Interviewer: A phenylalanine on a target loop meets two helices of this 88-residue minibinder. The target is a TfoX N-terminal domain-containing protein from Bdellovibrio.

Target sequence: MKQFENRWIFEFFEEKSDAIIKSMFGGLALYYQGQLKMLLSENAGDYSYRGKEYDFEVWNGVLIATDRIHHESLLKQFPFLVNHPVLPKWLYLPFTFEGWEERIEMITRLVRSADPRVGVWPQEKSRKKTKKKSVKKLVKKKVAKKSVSKSKKPAKRH

Starting binder: HLTEEEEDAIKAEEVAEEIIEFIKKNGKNYMYLERLMTVLHFLGATSEQVERVRKALLEYSDDEKIIEEYEALKEAHQYERFLAEEDN

Modelled complex:
């Protein structure tokens, strides 16, 4: 059974009837009031994604579940956060950042107060409105236009 | 012009196909597979995508570590479906 050295970040939620702390994908996920709030990832040794090197370990820190619409507001208030290199919709606080313990406490206080900028609903619920057929059509459309304008992916190379 | 949700769905479909290809080739970079499964889940795996991964596994692989990663994806997906149903 994997032990998490930094499980203490979830201490407030351990006794809450509307909180669930669950292991997944080698990390520890916090669900609070029906939303996924945070993922604690303690996997050292990896500083890279798709050929780009980062100043921090990509899977050794706390991932913060949010939506891109909230990034400007959250990053203005908490400028120590970064976009996660692999899941850029999420924000991230690596353990290698100085003072990360005090900084993550600021984020957990935000979660305790039910700030609407942190938390995502389970994906199945959010996807009930989206039809499967349209996803495959969008994928084909994007592939067909890849040679004309595909600025969304080249940044990974330099 | 694509919305952010549509872009996430396209990326999720691309990752699902990448996982299936890994399984078909009996790949051995298990950390890479774990990361693909993580990305698929958190981009929002559909039940159809999870089912395609299962079918590929049943057809192409007996690798215990690949099975373990699929079971993690399935469990996470079932758990999120469970949470979604509680709001009814």
């Amino acid at each position: 059974m994997k032990q998490f050295e930094n499980r203490w970040i979830f201490e407030f939620f351990e006794e809450k009837s509307d909180a669930i702390i669950k292991s997944m994908f080698g990390g520890l996920a916090l669900y609070y009031q029906g939303q996924l709030k945070m993922l604690l990832s303690e996997n050292a040794g990896d500083y890279s994604y798709r050929g780009k090197e980062y100043d921090f370990e990509v899977w050794n820190g706390v991932l913060i579940a949010t939506d891109r619409i909230h990034h400007e507001s959250l990053l203005k208030q908490f400028p120590f956060l970064v976009n996660h290199p692999v899941l850029p919709k999420w924000l991230y606080l690596p353990f290698t950042f100085e003072g990360w313990e005090e900084r993550i406490e600021m984020i957990t206080r935000l979660v305790r107060s039910a700030d609407p900028r942190v938390g995502v609903w389970p994906q199945e619920k959010s996807r009930k409105k989206t039809k499967k057929k349209s996803v495959k059509k969008l994928v084909k459309k994007k592939v067909a236009k890849k040679s004309v304008s595909k600025s969304k992916k080249p940044a990974k190379r330099h | 012009h694509l919305t952010e949700e549509e872009e996430d769905a396209i990326k999720a479909e691309e990752v699902a196909e990448e996982i299936i290809e890994f399984i078909k080739k009996n790949g051995k970079n298990y950390m890479y597979l774990e990361r693909l499964m993580t990305v698929l889940h958190f981009l929002g795996a559909t039940s159809e995508q999870v089912e395609r991964v299962r079918k590929a596994l049943l057809e192409y692989s007996d690798d215990e570590k690949i099975i373990e990663e699929y079971e993690a994806l399935k469990e996470a997906h079932q758990y999120e479906r469970f949470l979604a149903e509680e709001d009814n």

Designer: The structures and outcomes here are all computed, with nothing measured.

Interviewer: Does Arg52→Val, in the binder's helix 3, weaken or strengthen binding?

Designer: It weakens predicted binding sharply. The variant has no reliable pose, yet Arg52 makes no lasting target contact, so the contacts don't explain the loss.

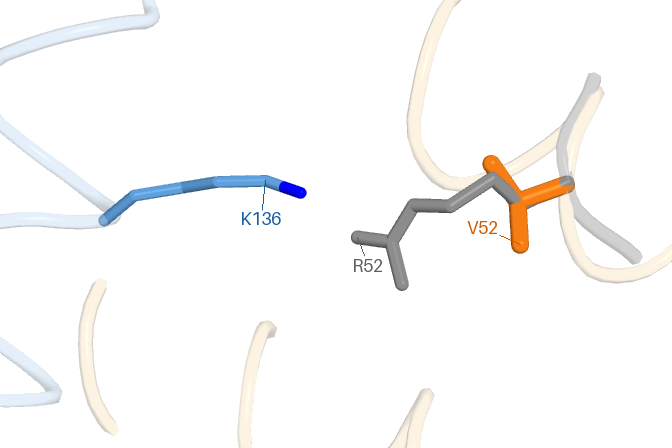
Arg52→Val overlaid on the earlier pose, with the old side chain gray, the new orange and target Lys136 blue. Only one of the repeated predictions is pictured each time, with dashes for its possible hydrogen bonds; only those that persist from model to model count as bonds in the text.

Interviewer: Do Asp8→Glu, Phe42→Gly, Ala72→Leu and Glu80→Val compromise binding?

Designer: No, the prediction roughly matches the start, which remains the current lead. Lost are Asp8's salt bridges to target Arg68 and Lys89, Glu80's hydrogen bond to target Tyr31 and Phe42's hydrophobic packing. The binder adopts a different pose, which may compensate, with Gly42's backbone hydrogen-bonding to target Asn43.

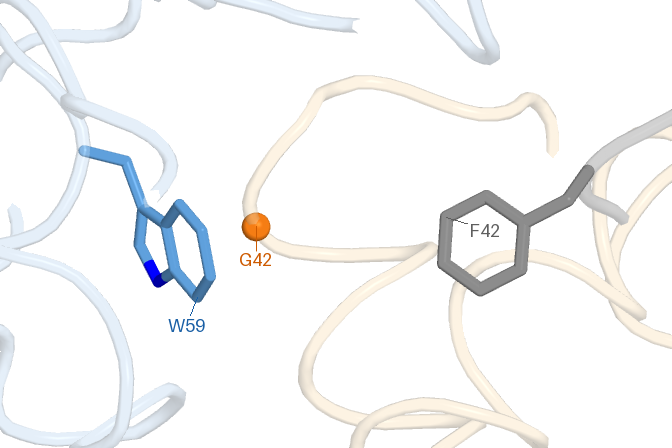
Phe42→Gly in the new pose, with target Trp59.

Interviewer: Would you expect Glu34→Met, Glu48→Gly, Arg52→Glu and Tyr79→Ala to loosen the hold?

Designer: Yes, the predicted hold loosens greatly, leaving no dependable pose. Alanine removes the helix 4 ring that rests on target Ile20, Lys22 and Tyr31, though any of the four substitutions could contribute.

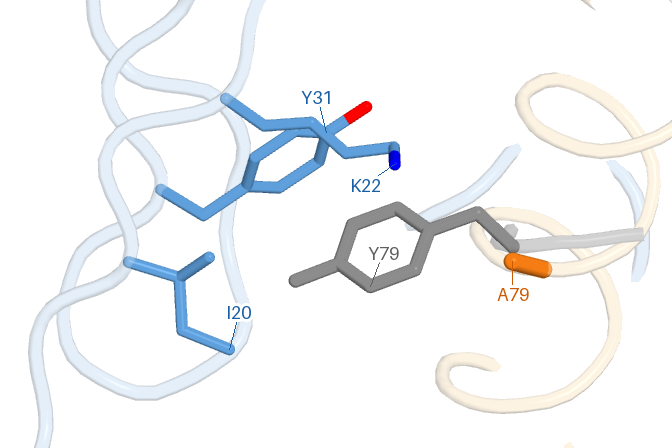
Tyr79→Ala overlaid on the earlier pose, with target Ile20, Lys22 and Tyr31.

Interviewer: Is Glu6→Asp predicted to improve on the current lead?

Designer: No, it comes out roughly equal and isn't kept. The pose shifts, but neither acid at this helix 1 position steadily engages the target.

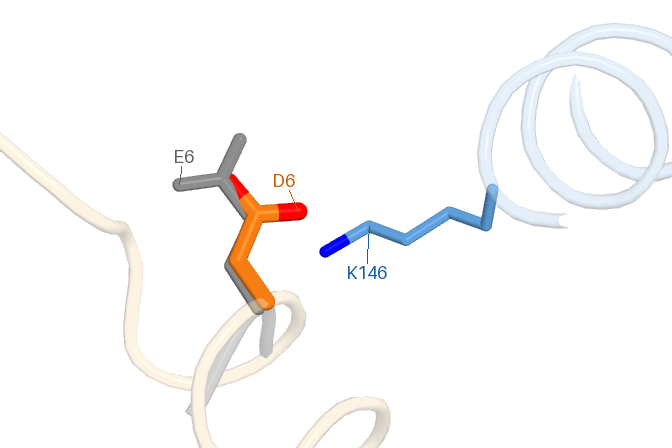
Glu6→Asp in the new pose, with target Lys146.

Interviewer: Your verdict on Val39→Glu in helix 2: tighter, looser or the same?

Designer: Much tighter in the model, making it the current lead. Valine lies against target Leu87, whereas glutamate hydrogen-bonds to target Tyr49 and forms a salt bridge with Arg50 beside it. That loop's hydroxyl and positive charge probably suit an acid.

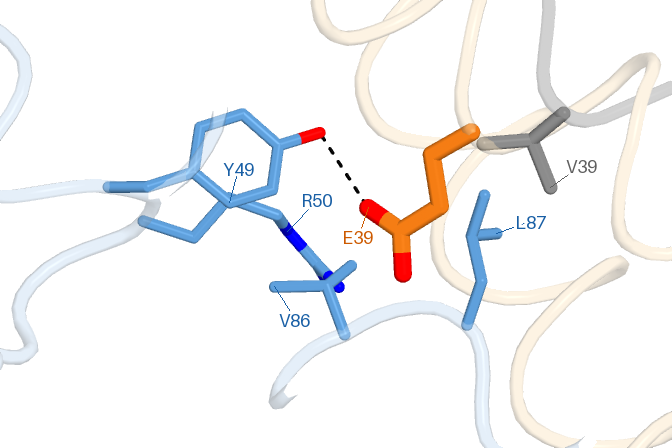
Val39→Glu with target Tyr49, Arg50, Val86 and Leu87.

Interviewer: Would a variant with Leu36→Met and Asn88→Gln outcompete that lead?

Designer: No, it is predicted to lose heavily. Methionine keeps leucine's contacts with target Tyr49 and Arg50, and terminal position 88 hardly participates. The pose shifts, however, and binder Phe42 leaves target Phe25, which may matter.

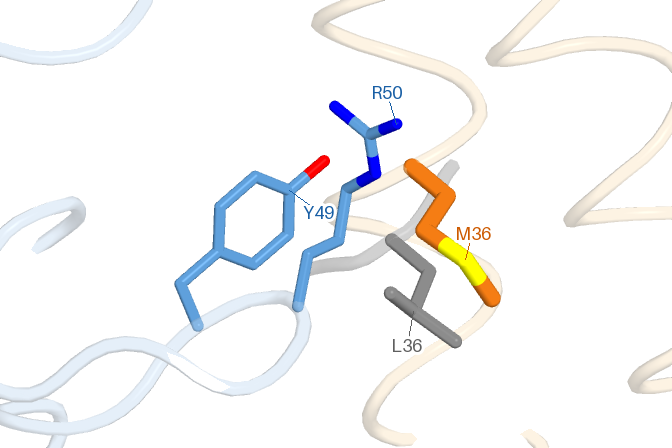
Leu36→Met with target Tyr49 and Arg50.

Interviewer: Do Tyr79→Arg and Glu80→Asp, in helix 4, weaken or strengthen binding?

Designer: They weaken modelled binding greatly. Asp80 retains the hydrogen bond to target Tyr31, but Arg79 puts a positive charge beside target Lys22. Repulsion is plausible, though the pair doesn't isolate it.

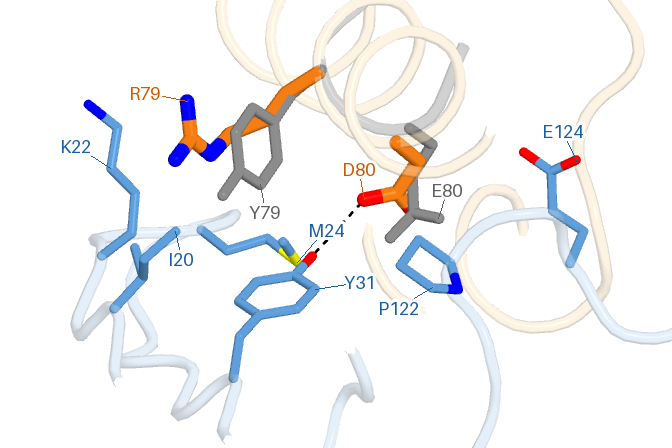
Tyr79→Arg and Glu80→Asp with target Lys22, Tyr31 and Pro122.

Interviewer: Does Glu80→Trp compromise binding relative to the current lead?

Designer: Yes, severely, by prediction. Tryptophan still hydrogen-bonds to target Tyr31 and adds packing against target Leu36 and Pro122. But binder Arg35 loses its hydrogen bond to target Asn43, so fitting the ring may come at helix 2's expense.

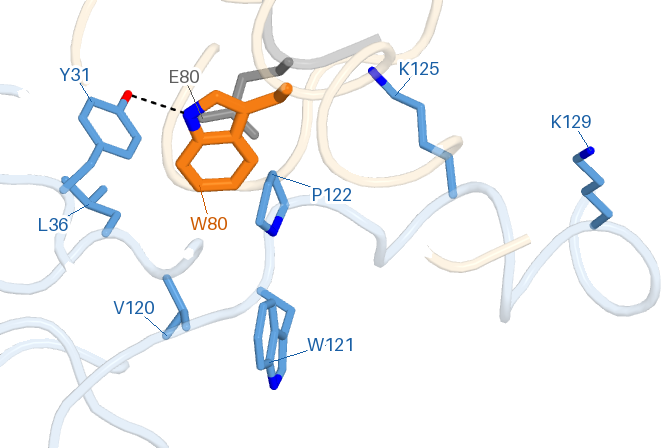
Glu80→Trp with target Tyr31, Leu36 and Pro122.

Interviewer: Would you expect Glu14→Gln and Glu39→His to loosen the hold?

Designer: Yes, the computed hold is far looser, with no trustworthy pose. Glu14 only grazes target Arg50, while Glu39 forms a salt bridge with it. Removing both acids probably costs that attraction.

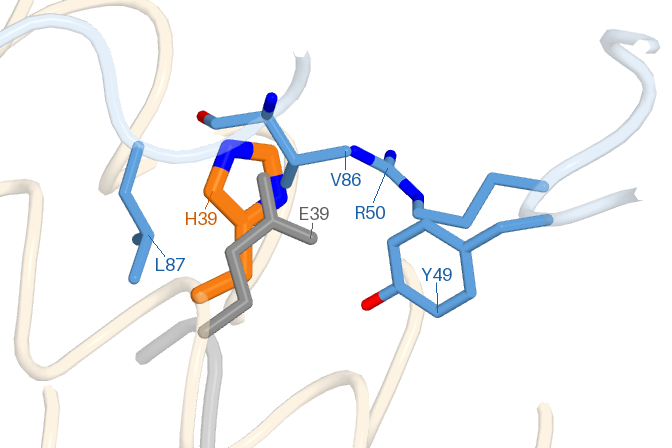
Glu39→His overlaid on the earlier pose, with target Tyr49 and Arg50.

Interviewer: Is Glu80→Tyr a predicted improvement?

Designer: No, a large step backward. Tyrosine lies against target Tyr31, Leu36 and Pro122 but lacks glutamate's hydrogen bond. Tryptophan keeps that bond and also suffers, so the shifted pose may be the better explanation.

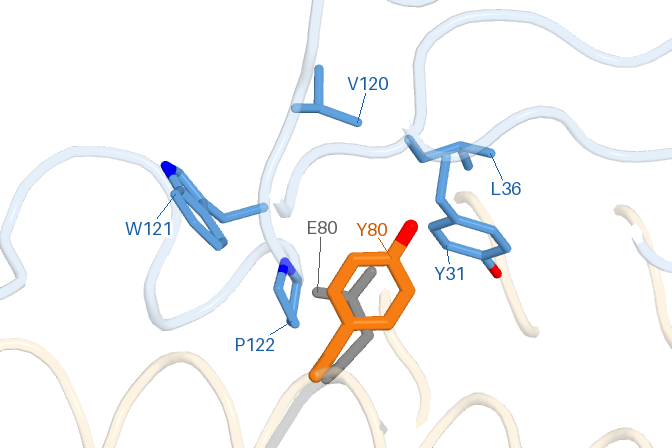
Glu80→Tyr with target Tyr31, Leu36 and Pro122.

Interviewer: Tighter, looser or the same for Asp8→Ala, Val15→Leu, Ala84→Ile and Glu86→Ile?

Designer: Far looser, as modelled. Leu15 meets target Arg50 and Ile84 meets target Pro122 and Glu124, but Asp8's salt bridge to target Arg68 disappears. The added packing apparently cannot offset losses there and elsewhere.

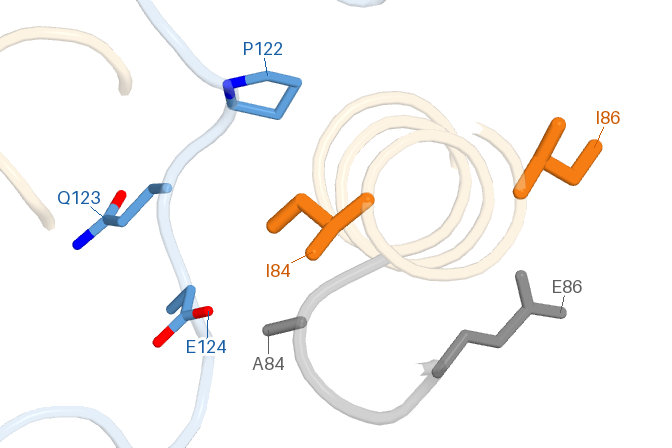
Ala84→Ile and Glu86→Ile with target Pro122, Gln123 and Glu124.

Interviewer: Would Phe42→Pro with Gly44→Glu outcompete the current lead?

Designer: No, it is expected to lose badly, and no convincing pose emerges. Phe42 sits in a hydrophobic patch including target Met24, Leu36, Leu87 and Trp90. Proline removes the ring and may distort helix 2, while replacing glycine may strain the following loop.

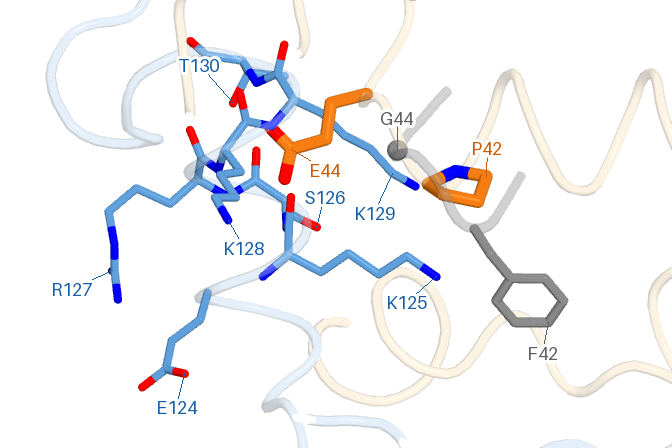
Phe42→Pro and Gly44→Glu overlaid on the earlier pose, with target Glu124 through Thr130.

Interviewer: Do Arg35→Ser and Glu80→Trp together weaken or strengthen binding?

Designer: They strengthen predicted binding, and both carry forward. Ser35 gives up arginine's salt bridge to target Asp46 and hydrogen-bonds to target Trp59. Trp80 keeps the bond to target Tyr31 and nestles against target Met24, Leu36, Pro122 and Gln123. Since tryptophan alone fares poorly, the small serine may allow a pose that accommodates it.

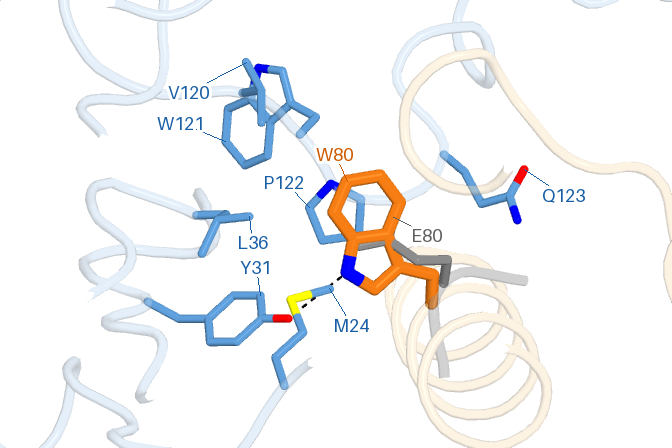
Glu80→Trp with target Met24, Tyr31, Leu36 and Pro122.

Interviewer: Do Glu6→Asp, Tyr32→Leu, His41→Asn and Tyr79→Gln compromise this lead's binding?

Designer: Yes, drastically in the prediction, with the pose left uncertain. Three binder rings go: Tyr32 from target Tyr49, His41 from target Met24 and Phe25, and Tyr79 from target Lys22 and Tyr31. Their individual costs can't be separated.

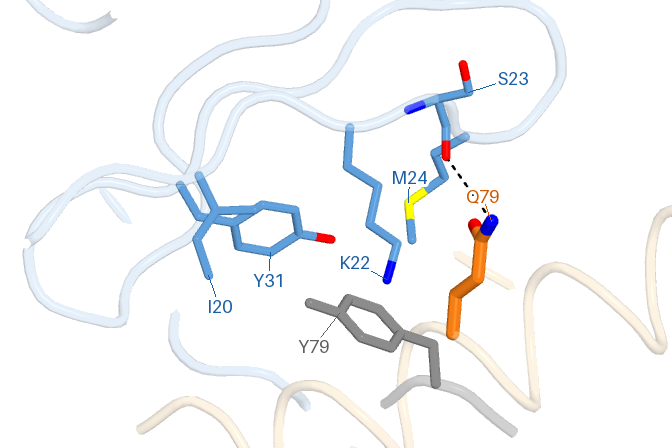
Tyr79→Gln with target Lys22 and Tyr31.

Interviewer: Would Asp8→Tyr, Met31→Lys, His41→Trp and Ala72→Ile loosen the hold?

Designer: Yes, the modelled hold loosens greatly, without a credible pose. Tyrosine cannot replace Asp8's salt bridge to target Lys89, and lysine brings charge where Met31 touches target Trp59. Larger residues at 41 and 72 may also crowd target Phe25.

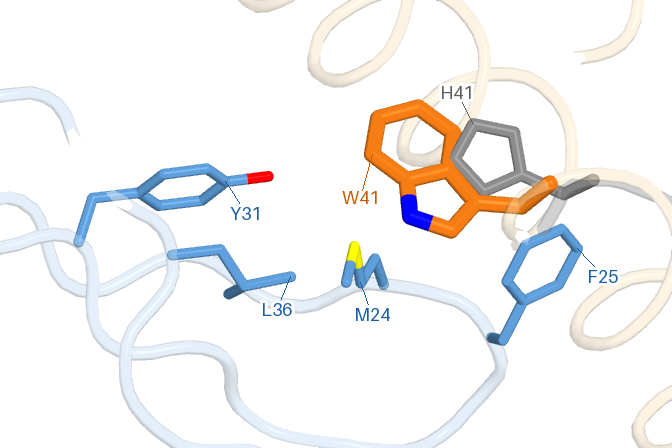
His41→Trp with target Met24 and Phe25.

Interviewer: Are Glu13→Tyr, Phe42→Leu, Leu43→Glu and Ala72→Met predicted to improve on the current lead?

Designer: No, they are a major setback, and the binder can't be placed reliably. Shrinking Phe42 and adding an acid beside it could disrupt hydrophobic packing, while Met72 might crowd target Phe25.

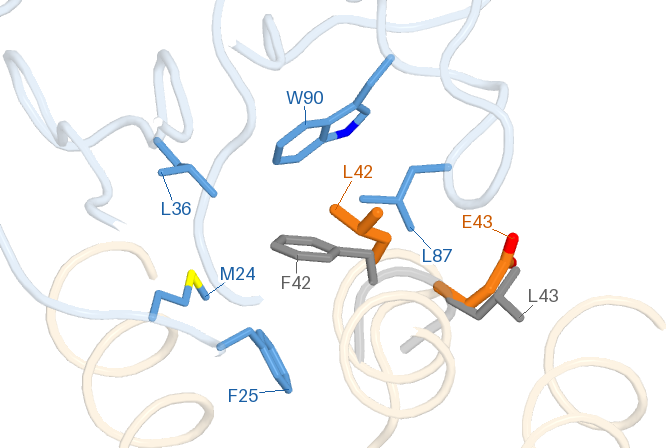
Phe42→Leu and Leu43→Glu overlaid on the earlier pose, with target Met24, Leu87 and Trp90.

Interviewer: Your verdict on Glu34→Arg, Thr38→Val, Ala72→Ser and Arg81→Leu?

Designer: Tighter, by prediction, and all four are kept. Where Glu34 only brushes target Phe25, Arg34 lies against it and hydrogen-bonds to its backbone. Val38 keeps threonine's contacts with target Phe25, Trp59 and Leu87, perhaps suiting those nonpolar neighbors better. Ser72 still touches target Phe25, and Leu81 has no stable partner. No single substitution can take the credit.

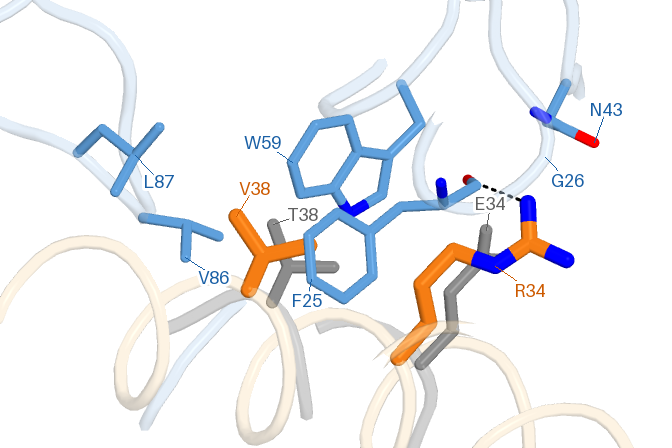
Thr38→Val and Glu34→Arg with target Phe25, Trp59 and Leu87.

Interviewer: Would Phe42→Leu alone outcompete that lead?

Designer: No, it is predicted to lose by a wide margin. Leucine reaches target Leu87 and Trp90 but misses target Met24 and Leu36, suggesting it is too small to span the patch. Binder Glu39 also loses its salt bridge as the pose shifts.

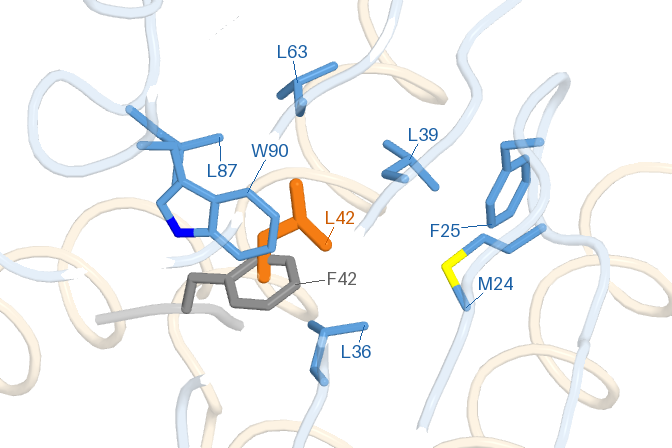
Phe42→Leu with target Met24, Leu36, Leu87 and Trp90.

Interviewer: Which design ranks best overall?

Designer: The one carrying Glu34→Arg, Arg35→Ser, Thr38→Val, Val39→Glu, Ala72→Ser, Glu80→Trp and Arg81→Leu. It ranks far above the start, with a confidently predicted interface.

Its sequence: HLTEEEEDAIKAEEVAEEIIEFIKKNGKNYMYLRSLMVELHFLGATSEQVERVRKALLEYSDDEKIIEEYESLKEAHQYWLFLAEEDN

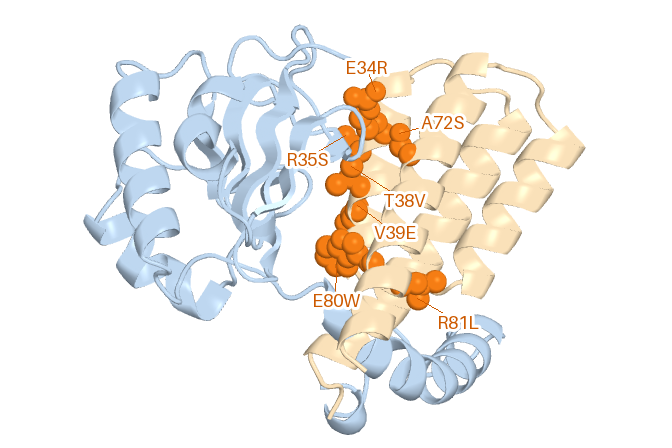
The final complex, with the target pale blue, the binder pale orange and side chains differing from the start as orange spheres.

Interviewer: What does this target want from a binder?

Designer: The predictions favor an interface carried by helices 2 and 4. Helix 2 does best with an acid at 39 for target Tyr49 and Arg50, and phenylalanine at 42 across the hydrophobic patch. Helix 4 offers Tyr79 to target Lys22 and Tyr31, while Trp80 is favored only alongside Ser35. Binder Arg34, Val38, His41 and a small residue at 72 surround target Phe25, and helix 1 acids pair with target Arg68 and Lys89, though support for these is less direct.

The predictions disfavor leucine at 42 and a large ring at 80 while Arg35 remains. Grouped substitutions also suggest avoiding positive charge beside target Lys22 and extra bulk at binder positions 41 and 72.